Minibinder variants against a Desulfonatronovibrio SgcJ/EcaC family oxidoreductase

The starting design is a 63-residue minibinder whose three helices all meet the target, an SgcJ/EcaC family oxidoreductase from Desulfonatronovibrio, or possibly one domain of it. All structures and binding effects here are computed, not measured.

Target sequence: MEEKTKVSDRLKEWCQALKSADPENILACYDVHASLLPTLSSRIRRTRPELREYFEFLVQLEPGCTVQDEHVRIYGDIAINSGSYTFHVSKGGDRAAVPARFTFVYRNTGDNWLIVEHHSSLFPDD

Starting binder: NQEKKDEEELKGMTPKERRLKRVRDQIFVLLLMVEGNGGKKMTKSERQLLKQLLKKAKDIKNQ

Modelled complex:
Amino acid sequence: MEEKTKVSDRLKEWCQALKSADPENILACYDVHASLLPTLSSRIRRTRPELREYFEFLVQLEPGCTVQDEHVRIYGDIAINSGSYTFHVSKGGDRAAVPARFTFVYRNTGDNWLIVEHHSSLFPDD
Amino acid sequence: NQEKKDEEELKGMTPKERRLKRVRDQIFVLLLMVEGNGGKKMTKSERQLLKQLLKKAKDIKNQ
Repeated sequence: MEEKTKVSDRLKEWCQALKSADPENILACYDVHASLLPTLSSRIRRTRPELREYFEFLVQLEPGCTVQDEHVRIYGDIAINSGSYTFHVSKGGDRAAVPARFTFVYRNTGDNWLIVEHHSSLFPDD
Repeated sequence: NQEKKDEEELKGMTPKERRLKRVRDQIFVLLLMVEGNGGKKMTKSERQLLKQLLKKAKDIKNQ
């Protein structure tokens, strides 16, 4: 119960980190061995330098995230949060919004829940 | 609030315009992500997705 709230807070912090435009704030949410499967890139990022490169670019797009749905489950030192969010970007005065589904997998390292796996896929449309 | 701004923009659109905007937003972001992919070329999967999205936009526009 308290742990579910902590995990949900990690998603809120992740969204705040996106708005900060500082890639180190975003990276701090991720375990050093985390994998990222982005919504609209076929390249899976599996190393810290690959994640840094991705987020260094992403922050140039003024990114944001609005969460519509989430569901937290705890399995010992592993947690899963899945749901839907809308990813927002802006460049050159042009704005775009991409609805997506997510899965975040976290591991508890004793006093913090860090992302070990993040998968984002396009929300199916009509 | 960005969600609220997005909702206000959509209010003035027909269903066709909303579908087209959604597909065009996906194309826009796909191309941005490819551009930022460390200078690497678009993968086969990304080219296939772009082709599908472009066809979808064309089909919607012609309805």

Binder helix 1 lies by target H88 and R95. Helix 2 runs from the target strand around A96 across a hydrophobic surface that includes L40, F57 and V98. The following loop and helix 3 meet target S42 and R43, and helix 3 reaches target D125. Each variant is compared with its parent, the best design so far.

G36Y puts a ring on binder helix 2, where glycine only grazes target F57. The binder is now predicted to bind less readily. The tyrosine lies against target F57, Q60 and K91 and hydrogen-bonds to K91, but binder N37 loses its packing on target R43. The added bulk may disturb the adjoining binder loop.

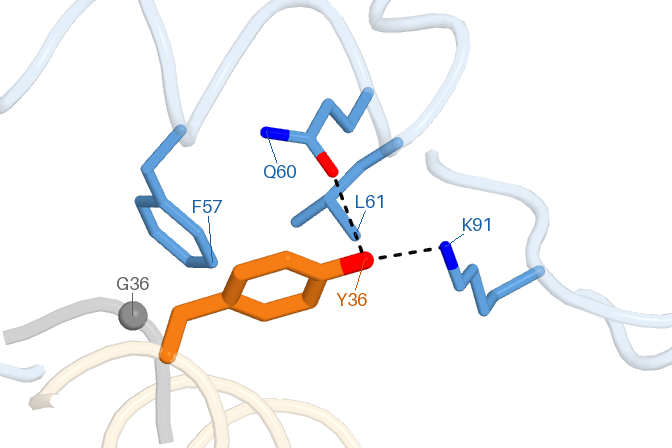
G36Y beside target F57, Q60, L61 and K91, with the old side chain gray, the new one orange and target residues blue. Here and below, any dashes link polar atoms that lie close in one sampled model; only those that persist from model to model count as bonds in the text.

E46M replaces a helix 3 glutamate that rests on target S42 and hydrogen-bonds to its side chain and backbone. With this mutation, the binder is expected to bind worse. Methionine keeps the packing but loses those bonds, and the bond from binder T43 to that serine also goes. This target loop seems to need a polar partner.

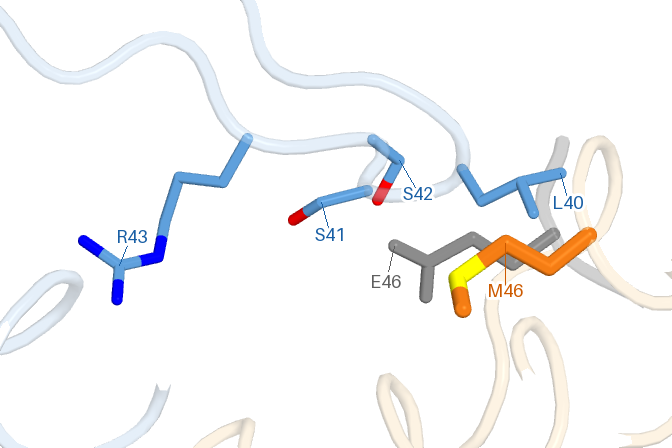
E46M beside target L40, S41, S42 and R43.

K5T shortens a helix 1 lysine that scarcely reaches target R95. Predicted binding strength seems level with the parent, which is retained. Threonine settles against that arginine, apparently adding little.

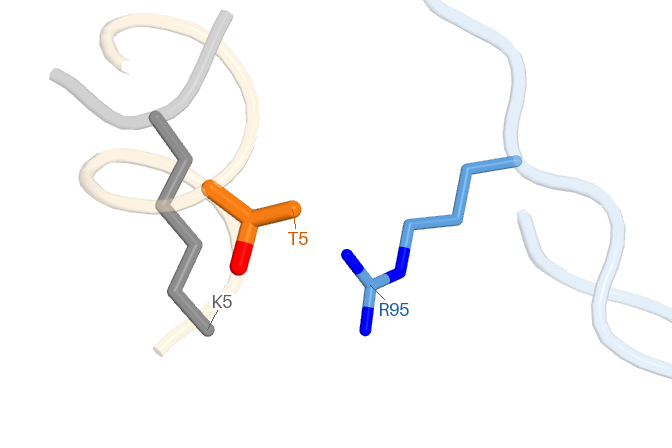
K5T beside target R95.

M33F changes a helix 2 methionine lying on target L40, Y54 and F57. If tested, it is expected to come out about even with the parent, so methionine stays. The ring keeps target Y54 and F57 and exchanges L40 for L58 and L61, probably trading one set of hydrophobic contacts for a comparable one.

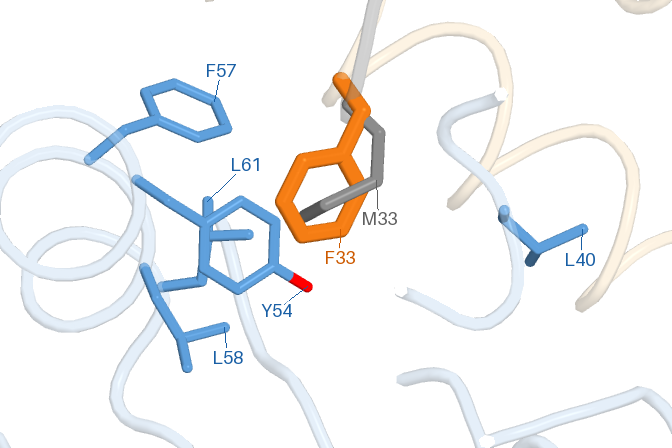
M33F among target L40, Y54, F57, L58 and L61.

L30W enlarges a helix 2 leucine that sits against target L40. Relative to the parent, it sharply lowers predicted affinity. Tryptophan also reaches target S41, but binder E46 loses its bond to the target S42 backbone, and binder N37 its packing on target R43. The large ring likely crowds this target loop.

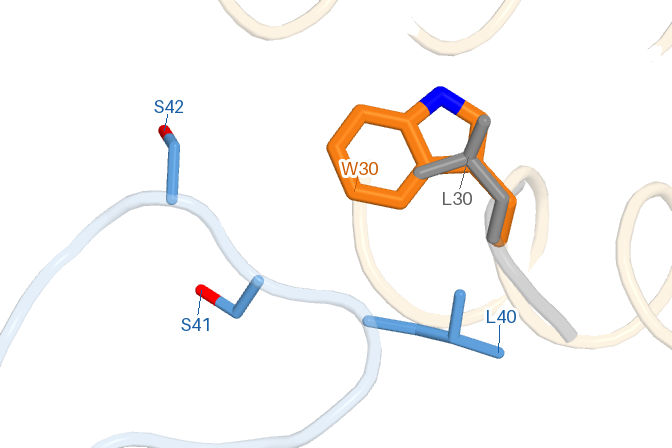
L30W beside target L40, S41 and S42.

Q26E turns a helix 2 amide resting on target L122 into an acid. The binder is now predicted to bind far less readily. No reliable pose emerges, so the new contacts are unknown. Because the shape hardly changes, the cost of placing a charge against a hydrophobic surface is a plausible cause.

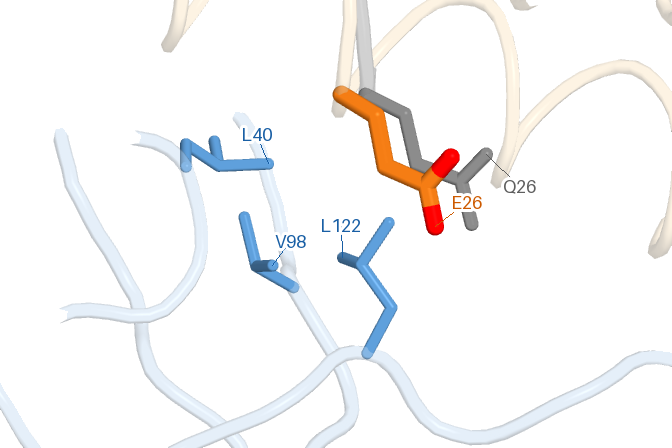
Q26E with target L40, V98 and L122.

Q2N shortens a glutamine at the start of helix 1 that only brushes target H88 and R95. With this change, the binder is expected to bind better, and the variant becomes the parent. Asparagine packs against target R95, as does binder K5, while binder E3 gains a salt bridge to target K19. The benefit may come from the whole helix end seating more closely.

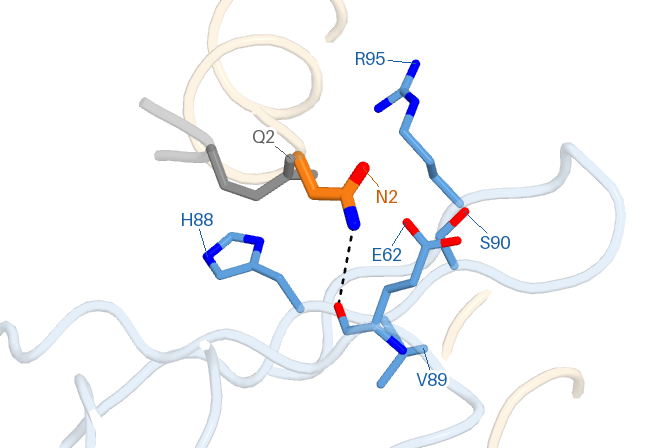
Q2N, with the old binder laid onto the new pose, near target E62, H88, V89, S90 and R95.

D25Y replaces a helix 2 aspartate that touches target A96 and hydrogen-bonds to the backbone of target A97. Modelled binding strength seems lower than for the parent. Tyrosine lies on target V98 instead, and the pose shifts: helix 2 gains contacts, but binder N2 leaves target R95 and binder E3 leaves target K19 and H88. The aspartate may help hold the binder in register.

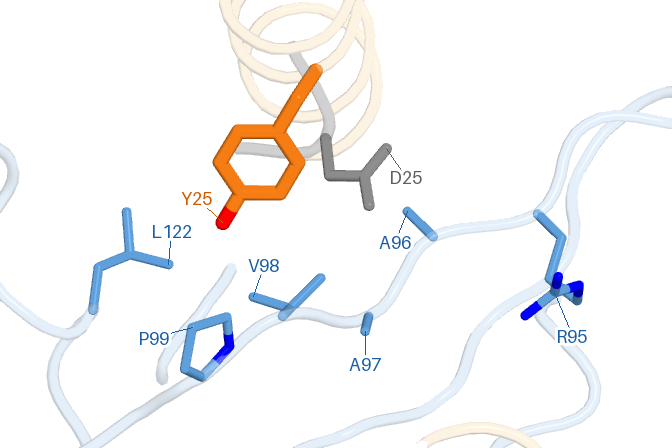
D25Y beside target R95, A96, A97, V98, P99 and L122.

D25Q exchanges the same aspartate, with its hold on target A96 and A97, for a longer, neutral amide. In a test, it is predicted to fall far behind the parent. Glutamine keeps those contacts, while binder D6 loses packing on target H88 and binder E35 gains a salt bridge to target K91. The contacts do not explain so large a drop, though both replacements at position 25 remove a negative charge that may matter.

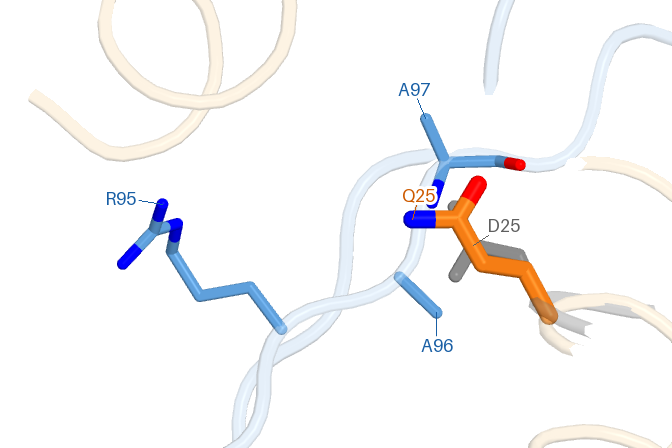
D25Q beside target R95, A96 and A97.

D6Y replaces a helix 1 aspartate that touches and hydrogen-bonds to target H88 and forms a salt bridge with target R95. With the parent as baseline, it raises predicted affinity, and Q2N/D6Y becomes the parent. Tyrosine spreads over target H88, R95, A96 and A97, and binder K21 gains a hydrogen bond to the target R95 backbone. Broad packing on these strands probably outweighs polar bonds for which water competes.

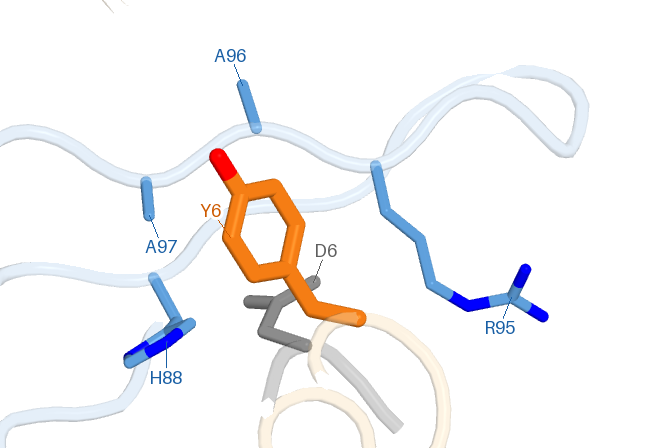
D6Y beside target H88, R95, A96 and A97.

N37D places a charge in the binder loop, where asparagine leans on target R43 and hydrogen-bonds to target R45. The binder is predicted to bind much as before, and the mutation is not kept. Aspartate forms salt bridges with both arginines, but binder K40 loses its packing on target R43 and binder K41 its backbone bond to it. Gains and losses may cancel.

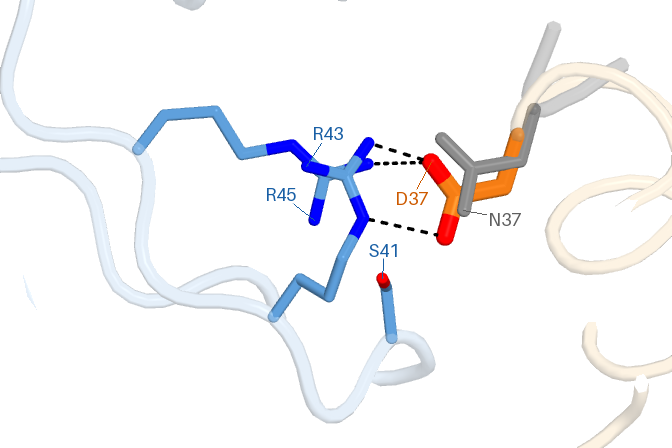
N37D beside target S41, R43 and R45.

E46H puts histidine in place of the helix 3 glutamate bonded to the side chain and backbone of target S42. If it is made, the binder is expected to bind worse. Histidine still touches that serine but bonds to the backbone of target L40 instead, and binder K41 loses its bond to target R43. As with methionine, losing the glutamate's bonds is the likely cost, despite new polar contacts elsewhere.

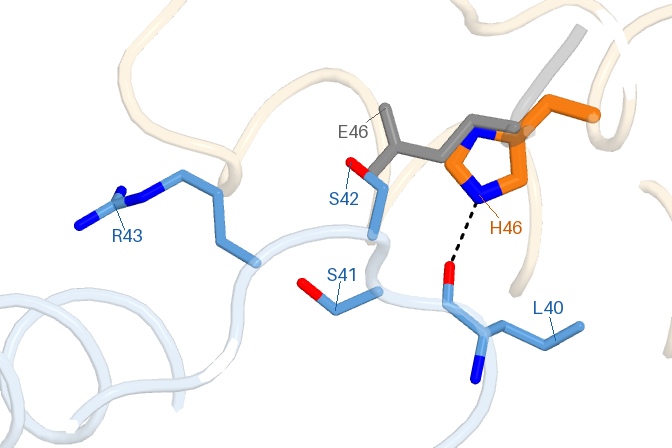
E46H beside target L40, S41, S42 and R43.

V29Y enlarges a helix 2 valine in contact with target L40 and V98. Computed binding strength seems on a par with the parent, so valine stays. Tyrosine adds target T39 and V89, while binder K41 and T43 lose their bonds to target R43 and S42. There appears to be room for a ring, at some expense to the binder loop.

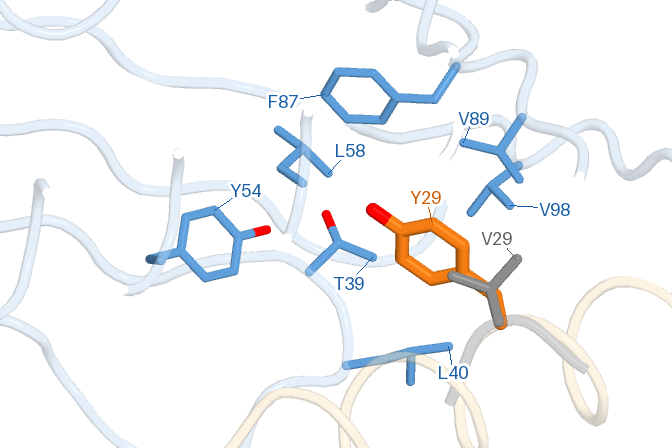
V29Y among target T39, L40, Y54, L58, F87, V89 and V98.

K41P alters a binder loop residue whose backbone hydrogen-bonds to target R43. If tested, it is expected to finish level with the parent, and it is not carried forward. Proline makes no lasting contact with the target, which suggests that this bond is dispensable.

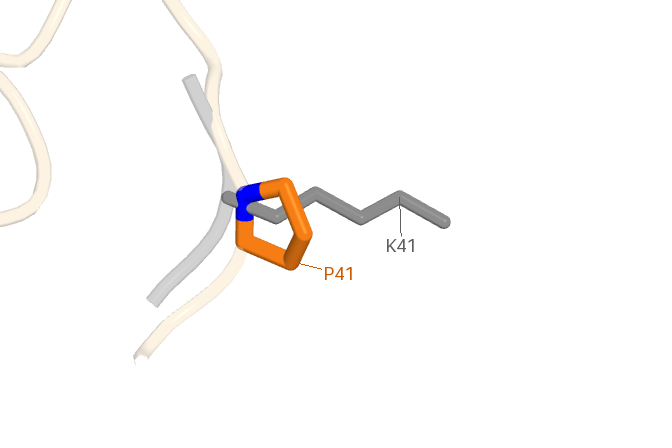
K41P, with no target residue near enough to be drawn.

E46F swaps the glutamate that hydrogen-bonds to target S42 for an aromatic ring. Against the parent, it greatly lowers predicted affinity. Phenylalanine lies along target L40, S41 and S42 without hydrogen bonding, and binder M33 loses touch with target Y54. Every replacement here gives up the glutamate's bonds to the serine, and a rigid, nonpolar ring may suit the site least.

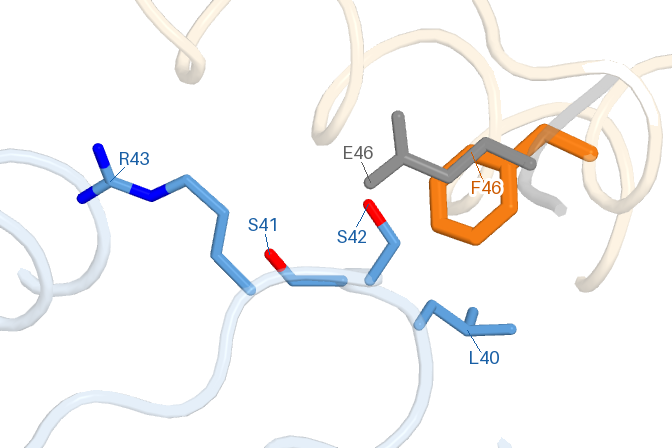
E46F beside target L40, S41, S42 and R43.

Y6S trims the helix 1 tyrosine that covers target H88, R95, A96 and A97. The binder is now predicted to bind less readily, so tyrosine stays. Serine hardly reaches that surface, and binder K21 loses its bond to target R95. This supports the idea that the ring's packing is what counts.

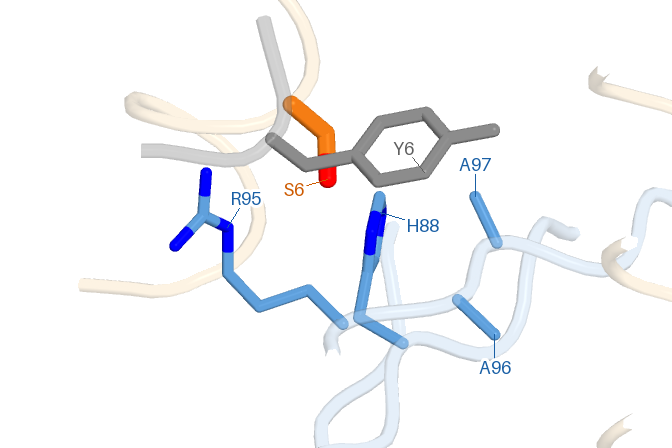
Y6S beside target H88, R95, A96 and A97.

The best design overall is Q2N/D6Y, which has a confidently modelled interface and is predicted to bind better than the starting design.

Final binder: NNEKKYEEELKGMTPKERRLKRVRDQIFVLLLMVEGNGGKKMTKSERQLLKQLLKKAKDIKNQ

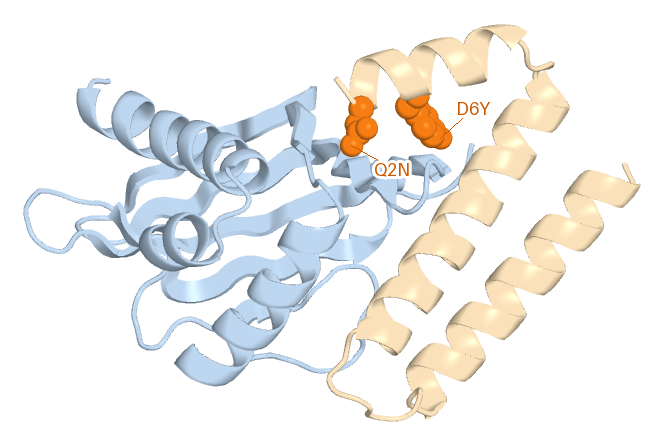
The whole final complex, with the target pale blue, the binder pale orange and the Q2N/D6Y side chains as orange spheres.

Against this target, the predictions favor a helix 1 with asparagine at position 2 and tyrosine at position 6, its ring covering target H88 and R95 to A97. On helix 2 they favor aspartate at 25 for the target A97 backbone, neutral glutamine at 26 against target L122, and the modest bulk of leucine at 30 against target L40. Binder positions 29 and 33 cover the hydrophobic surface and accept aromatic rings without gain. On helix 3, glutamate at 46 is preferred, apparently for its hydrogen bonds to target S42.

The substitutions tried at binder positions 5, 37 and 41 make little predicted difference. The predictions argue against an acid at 26, a large ring at 30 or 36, a small side chain at 6, and giving up the acids at 25 or 46.